Mutating a nanobody against an Acidobacteriota FAD-binding domain

The starting design is a nanobody modelled against an FAD-binding FR-type domain-containing protein from an Acidobacteriota bacterium. All structures and outcomes here come from computation, not from measurement. Residues are numbered sequentially along each chain.

Target: MTKEGPQELAVGSYTVEVIRCRDLSSTVRSFELRFIDLDCFEFEPGQSIAIEFTLEGSQYIRPYSIASPPRRDNTLEICARYNPGGPGTRFLWALKPGTRFTITGPQGSFLLQASRIRDCIFIAAGTGIAPLRSMLYAVLEREEEPHVTLLFGVRDQADCLYDEEFVALARRNKNFSYRTVLSRPSNGWAGLRGYVQHHVEDAVNNRTALDVYVSGMTEMVEEIRQMLLGLGLDESSIHYEKFS

Starting nanobody: EVQLVESGGGLVQAGDSLRLSCTASGRTSNIFAVAWFRQAPGKEREFVSVILIGSRLTDYADSVRGRFSISADSAKNTVYLQMNSLKPEDTAVYYCAVADNSGSDGDYLPEDYDHWGQGTQVTVSS

This is the structural model for those sequences.
């Protein structure tokens, strides 16, 4: 019998079909994909896939974080920000339901901790929400019901990706707190203002036995990492992924 | 931590080839991608090529596509950049960089890379 050590999931190449494209904001679109010849795609929350495509005779490869949780079905979701100069965006924005293409994966080491159960804080900005959304669903299925906080920073309410979904999750799960931080809110916003960095200490709430997952721009991630260390968390409790 | 050492740079003539090496040491098990960037005098650091370690997929800047080839030898913890048909415009300091994680936007920018080598000079004379 073959003995497996700590599991590294096998990397494969798969044909997927677009089921649905949905605008999450004026600049962010999600893509729901179905595997053609695979009943279940195995991955760990936080991992990415790579898309291969051709534009005007040139080949390109672009990775995207998986935004959906691991499920016992043949679907996968990614989201992407529109970047006019980016080949990945040019390819993705031309997709229609029914279009087929190849993905390769899974890959990545920004992972939800599986070996211990502690309270979790997820801190995201922009499309950094994608891997954390995958993690959030997985954590909320845990029988231990650890306390979970999502601290999500965007400019305005229109930029709150997956907002209605997270509100609904917070209503259904007593152990989940969803906190949106708006840096440039429209009139009438009664919630948190500024940047997520300004609300980290409140979310930590004098705890050090936490796992904190941070996903966003480099400056945000570095600032939050230093704040968490100053609040007494050790390095092994701070997990992060940086976006440009 | 990961340490990166580049080698293989030098002075060559236009049309020549060079092979750069980037050897990683330390904690290498979490590496998602290895990339080459270059910086010419007075210019910003620009992307050259990348290999995704898990999938082995590769990508290239348009200015080098078809001339440069990136590969990995996992047994030696080394990534290579084979540079063929070199042009004076390829003159730069070449940097190896590693990323532990991917971003969701799918682009490769210098700020996405966590660890950098010290660089190796490539000079292409006309």
């Amino acid at each position: 019998m073959t003995k497996e050590g700590p599991q590294e999931l096998a990397v494969g190449s798969y044909t997927v079909e677009v089921i649905r494209c949905r605008d999450l904001s004026s600049t962010v679109r999600s893509f729901e994909l179905r595997f053609i010849d695979l009943d279940c795609f195995e991955f760990e929350p936080g991992q990415s896939i790579a898309i291969e495509f051709t534009l005007e005779g040139s080949q390109y490869i672009r990775p995207y974080s998986i935004a959906s949780p691991p499920r016992r079905d043949n679907t996968l979701e990614i989201c992407a920000r529109y970047n006019p100069g980016g080949p990945g965006t040019r390819f993705l924005w031309a997709l229609k339901p029914g279009t087929r293409f190849t993905i390769t994966g899974p890959q990545g080491s920004f992972l939800l901790q599986a070996s211990r159960i502690r309270d979790c804080i997820f801190i995201a900005a922009g499309t950094g929400i994608a891997p954390l959304r995958s993690m959030l669903y997985a954590v909320l299925e845990r029988e231990e019901e650890p306390h979970v906080t999502l601290l999500f920073g965007v400019r305005d309410q229109a930029d709150c990706l997956y907002d209605e979904e997270f509100v609904a999750l917070a209503r259904r799960n007593k152990n989940f707190s969803y906190r949106t931080v708006l840096s440039r809110p429209s009139n009438g916003w009664a919630g948190l203002r500024g940047y997520v960095q300004h609300h980290v200490e409140d979310a930590v709430n004098n705890r050090t036995a936490l796992d904190v997952y941070v996903s966003g721009m480099t400056e945000m991630v570095e600032e939050i990492r230093q704040m968490l260390l100053g609040l007494g968390l050790d390095e092994s409790s701070i997990h992060y992924e940086k976006f440009s | 931590e990961v340490q990166l050492v580049e080698s293989g740079g030098g002075l060559v003539q236009a049309g020549d080839s060079l092979r750069l090496s980037c050897t990683a040491s330390g904690r290498t098990s979490n590496i998602f991608a290895v990339a080459w960037f270059r910086q010419a005098p007075g210019k910003e650091r620009e992307f050259v090529s990348v290999i995704l370690i898990g999938s082995r997929l590769t990508d290239y800047a348009d200015s080098v596509r078809g001339r440069f080839s990136i590969s990995a030898d996992s047994a030696k913890n080394t990534v290579y950049l084979q540079m063929n048909s070199l042009k004076p415009e390829d003159t730069a300091v070449y940097y190896c960089a590693v990323a532990d994680n991917s971003g969701s936007d799918g682009d490769y920018l210098p700020e996405d890379y966590d660890h950098w080598g010290q660089g190796t000079q490539v000079t292409v004379s006309s």

The nanobody engages the target with all three CDR loops. CDR1 lies against target residues 107 to 109, while CDR2 rests on a strand carrying Ile61. CDR3 stretches from the target's Arg62 and Pro63 to its C-terminal residues, making many hydrogen bonds and forming salt bridges with Arg62 and Lys242.

Trial 1 makes the CDR1 mutation F32I, and predicted binding is weaker. Phe32 packs against the target's Ser48, Pro63, Gln107 and Gly108, and its backbone hydrogen-bonds to Gln107. With isoleucine, the model cannot place the nanobody reliably. A smaller, branched side chain probably fails to cover the surface that the flat ring spans.

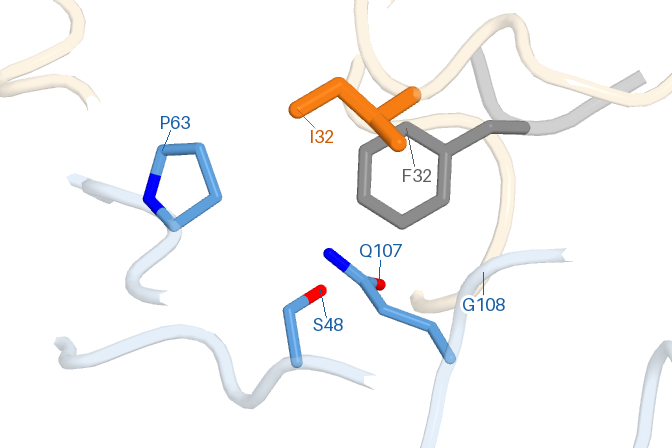
F32I beside target Ser48, Pro63, Gln107 and Gly108, with the old side chain gray, the new one orange and the target's residues blue. The close-ups each come from a single predicted structure, whose polar contacts are dashed; a bond that most other predictions lack is treated as absent in the text.

In trial 2, N101H in CDR3 has a negative predicted effect. Asn101 hydrogen-bonds to the backbone of the target's Phe110 and Tyr240 and packs against Phe110 and Glu241. The histidine variant has no dependable binding mode, perhaps because its ring cannot reproduce the geometry of the small amide.

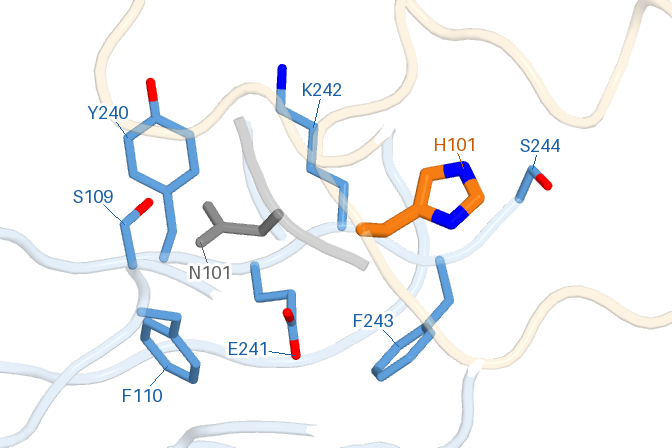
N101H near target Phe110, Tyr240 and Glu241.

Trial 3 introduces L109E in CDR3, and the design is less likely to bind, by the model. Leu109 only grazes the target's Ser244, yet the glutamate variant's placement is uncertain. So marginal a contact does not explain the result.

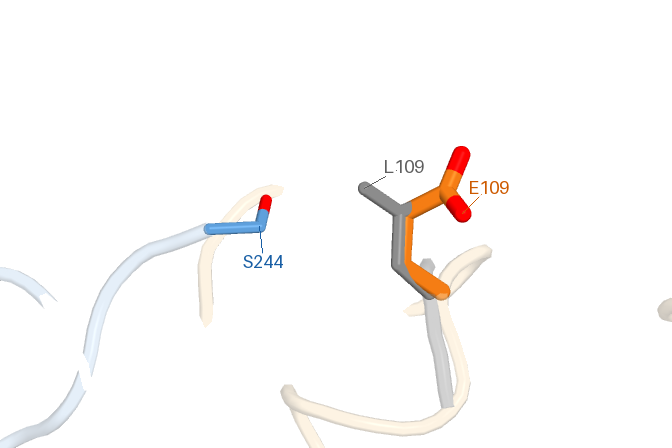
L109E, laid onto the earlier design's pose, near target Ser244.

With Y108F in trial 4, the modelled interface improves greatly. Tyr108 in CDR3 packs on the target's Pro63, whereas phenylalanine packs on both Arg62 and Pro63. The nanobody's Ser55 also gains a hydrogen bond to target Gln107. Removing the hydroxyl may let the ring settle closer without burying a polar group. This variant becomes the best design so far.

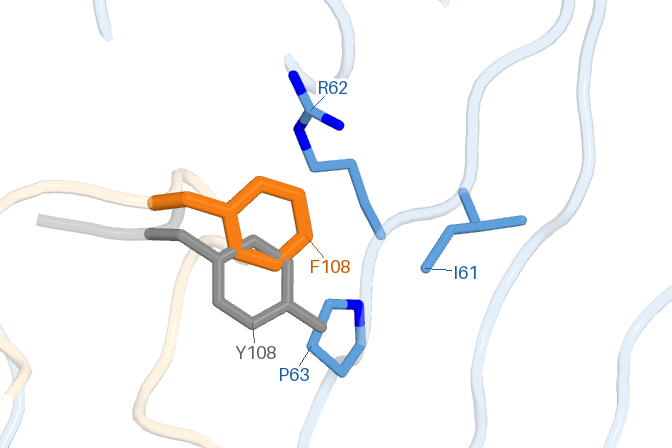
Y108F beside target Ile61, Arg62 and Pro63.

Trial 5 adds L52F in CDR2, and predicted binding is much weaker. Leu52 makes a hydrophobic contact with the target's Ile61, but with phenylalanine no convincing complex emerges. The ring may be the wrong shape for the space, and leucine stays.

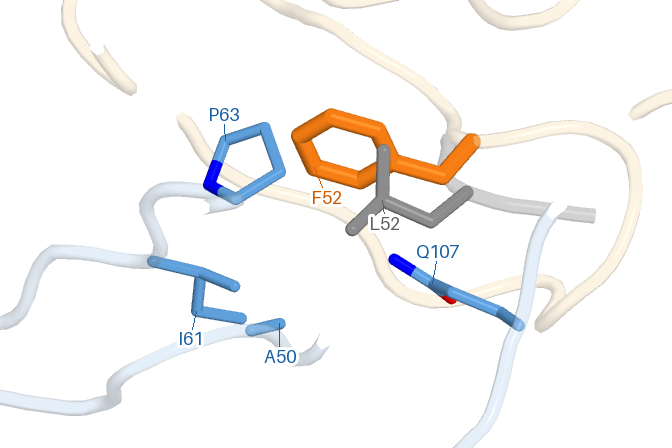
L52F near target Ala50, Ile61, Pro63 and Gln107.

The mutation in trial 6, Y113F, is expected to enhance affinity. Neither side chain at this CDR3 position touches the target steadily. Elsewhere, the nanobody's Arg65 gains packing on target Tyr60, while Ser55 loses a hydrogen bond to target Gln107 and Asp107 loses its salt bridge to target Arg62. These mixed changes offer no clear explanation, though an effect on loop shape is possible. Y113F is carried forward with Y108F.

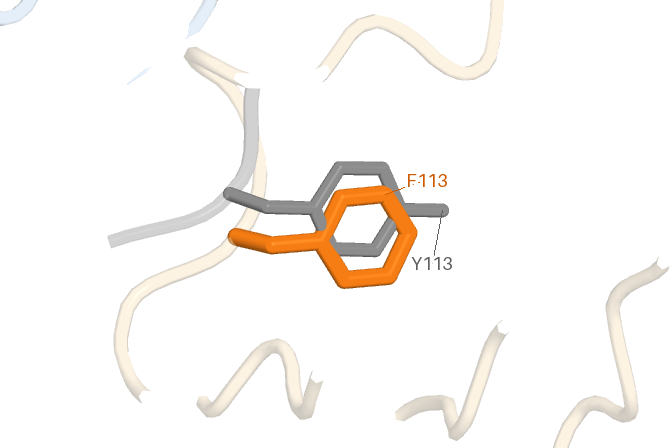
Y113F, with no target residue close enough to be drawn.

Trial 7 makes F108L, and the modelled interface deteriorates sharply. Phe108 lies against the target's Arg62 and Pro63, whereas leucine leaves the complex poorly defined. Taken with the tyrosine result, this suggests that hydrophobicity alone is insufficient: the site seems to favor a flat, nonpolar ring, which can stack against proline and arginine. Phe108 is retained.

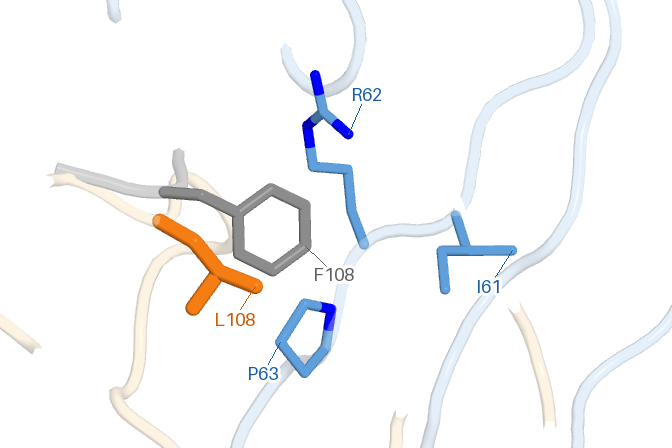
F108L beside target Ile61, Arg62 and Pro63.

For L52P, in trial 8, the predicted effect is strongly negative. In place of leucine's packing on target Ile61, there is no trustworthy pose to inspect. Proline has less reach and constrains the backbone, and either could disturb the fit of CDR2.

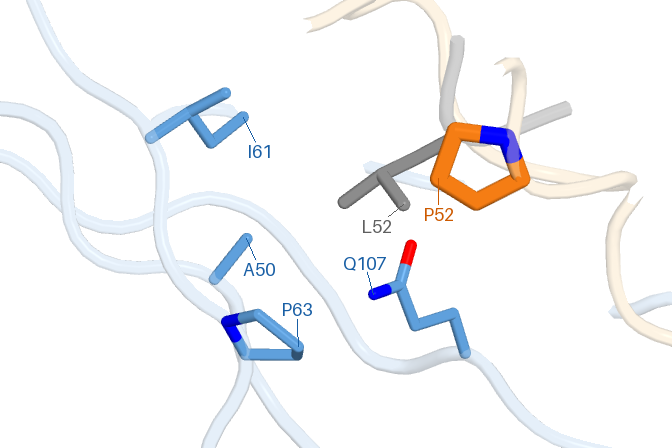
L52P near target Ala50, Ile61, Pro63 and Gln107.

Trial 9 returns to L109E, now alongside Phe108 and Phe113, and predicted binding is stronger. Leu109 packs on the target's Ser244 in this background, while glutamate makes no lasting contact. The nanobody's Asp107 regains its salt bridge to target Arg62, although Ser55 stops packing on target Thr104. Glutamate may suit a position facing solvent, but the contrast with trial 3 shows that its predicted effect depends on the surrounding sequence. L109E joins the best design so far.

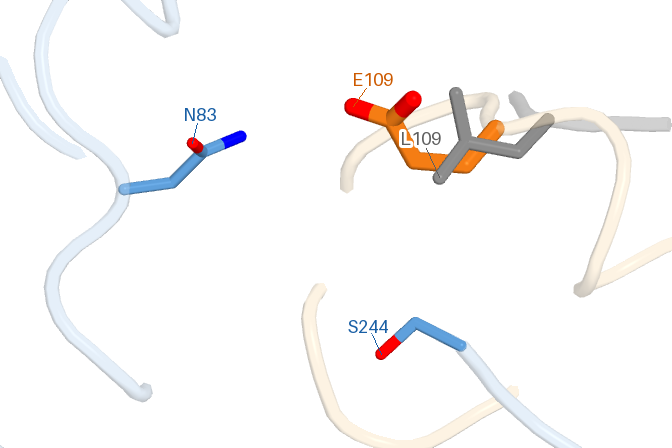
L109E near target Asn83 and Ser244.

In trial 10, L52I leaves the design far less likely to bind, by the model. Leucine packs on target Ile61, but its isomer gives no reliable placement. Isoleucine matches it in size and branches closer to the backbone, so exact shape appears to matter here.

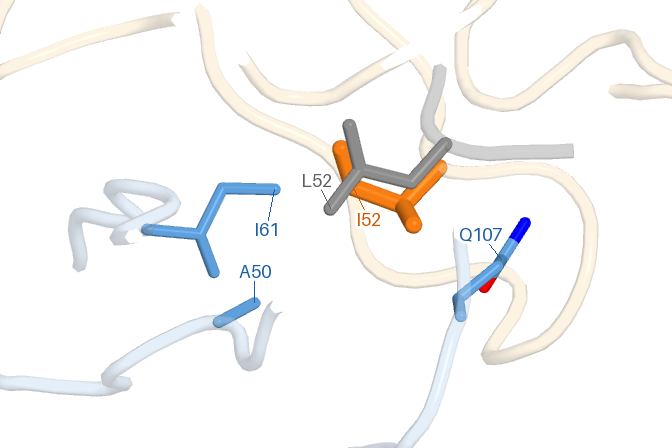
L52I near target Ala50, Ile61 and Gln107.

Trial 11 places G54D in CDR2, and predicted binding is essentially unchanged. Gly54 brushes the target's Val11 and Gln107; aspartate also brushes Gln7 and Gly108, while the neighboring Ser55 loses its backbone hydrogen bond to target Gln107. This edge of the interface seems to tolerate the charge without giving it a firm partner. The mutation is not kept.

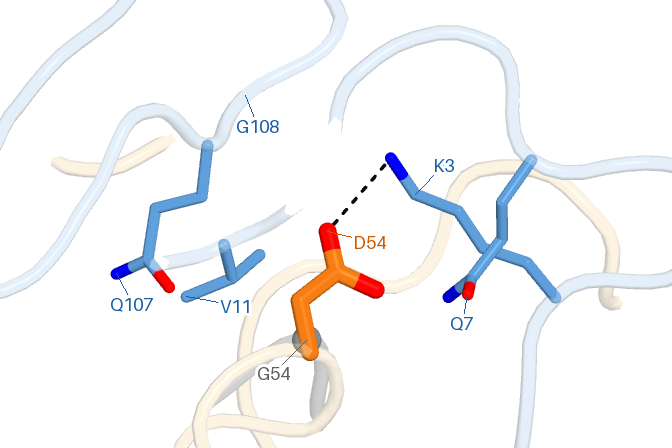
G54D near target Gln7, Val11, Gln107 and Gly108.

Trial 12 combines A99M and D100Y in CDR3, and the modelled interface improves. Position 99 has no steady target contact before or after, and position 100 only skims target Ser109 in either form. The adjacent Asn101, however, recovers the packing and backbone hydrogen bond to target Phe110 seen in the starting design. The larger side chains may brace the loop, but neither can be credited separately. Both are carried forward.

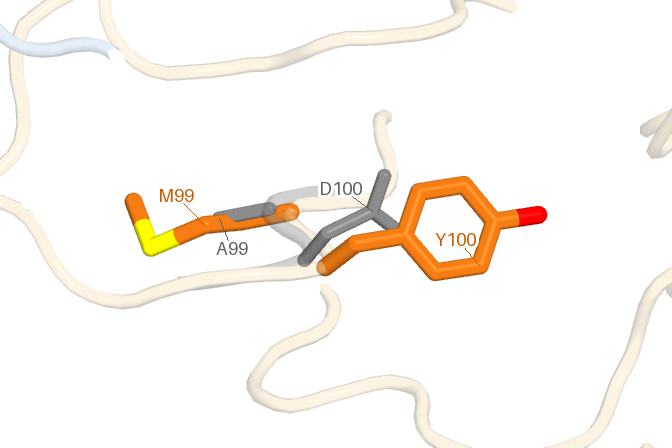
A99M and D100Y, with no target residue close enough to be drawn.

N101W, in trial 13, is expected to reduce affinity substantially. Tryptophan packs on the target's Tyr240 and Glu241, but loses asparagine's packing on Phe110 and its hydrogen bonds to the backbone of Phe110 and Tyr240. As with histidine, a ring seems a poor substitute for a compact amide that pairs with the target's main chain. Asn101 stays.

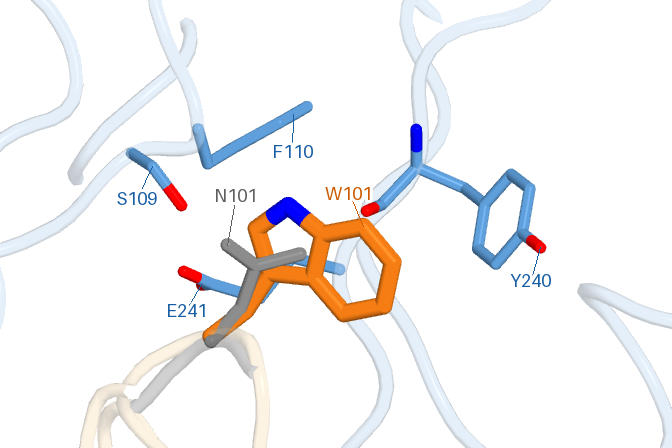
N101W near target Phe110, Tyr240 and Glu241.

Trial 14 makes L52Y, and predicted binding is far weaker. Leucine's contact with target Ile61 gives way to an unresolved binding mode. Since phenylalanine, proline and isoleucine also fare badly, the likely cause is a departure from leucine's shape rather than the hydroxyl itself.

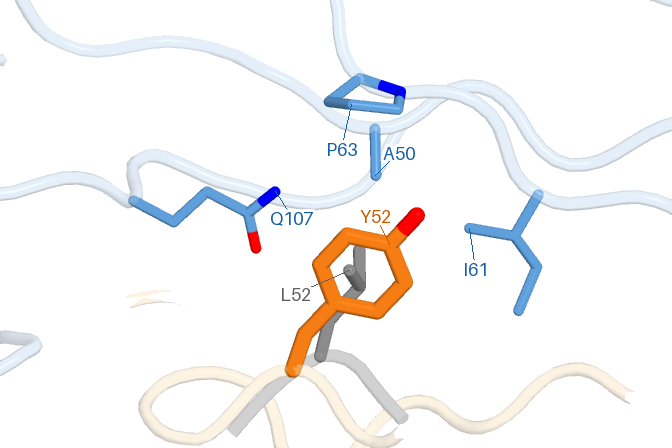
L52Y near target Ala50, Ile61, Pro63 and Gln107.

The best design overall is that of trial 12, carrying A99M, D100Y, Y108F, L109E and Y113F, all in CDR3. Its interface is modelled with confidence, and its predicted binding is much stronger than that of the starting design.

Final nanobody: EVQLVESGGGLVQAGDSLRLSCTASGRTSNIFAVAWFRQAPGKEREFVSVILIGSRLTDYADSVRGRFSISADSAKNTVYLQMNSLKPEDTAVYYCAVMYNSGSDGDFEPEDFDHWGQGTQVTVSS

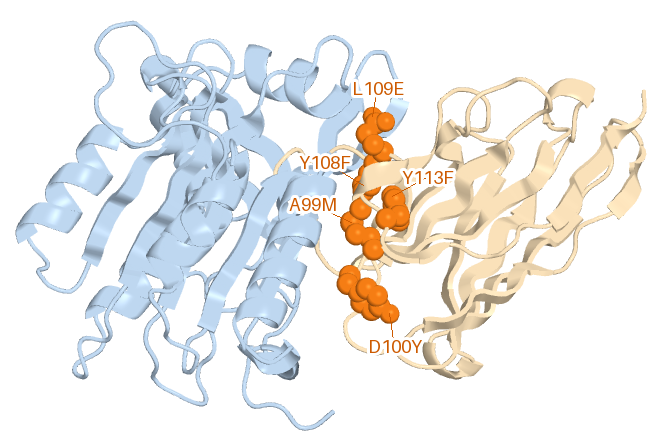
The final complex, with the target pale blue, the nanobody pale orange and the side chains that differ from the start as orange spheres.

Against this target, the predictions favor closely fitted nonpolar side chains around target residues 61 to 63: phenylalanine at nanobody position 32 against Pro63, leucine at 52 against Ile61, and phenylalanine at 108 across Ile61, Arg62 and Pro63. They also favor asparagine at 101, bonded to the backbone of target Phe110 and Tyr240. Acidic residues complete the modelled interface, though none of these is tested by mutation: nanobody Asp59 and Asp107 pair with target Arg62, Asp105 with Arg81, and Asp114 with Lys242.

The predictions disfavor aliphatic replacements for the rings at 32 and 108, the tyrosine hydroxyl at 108, rings at 101, and every substitute tried for Leu52. They leave room for improvement at CDR3 positions with little direct contact, provided each mutation is judged in the sequence that will carry it.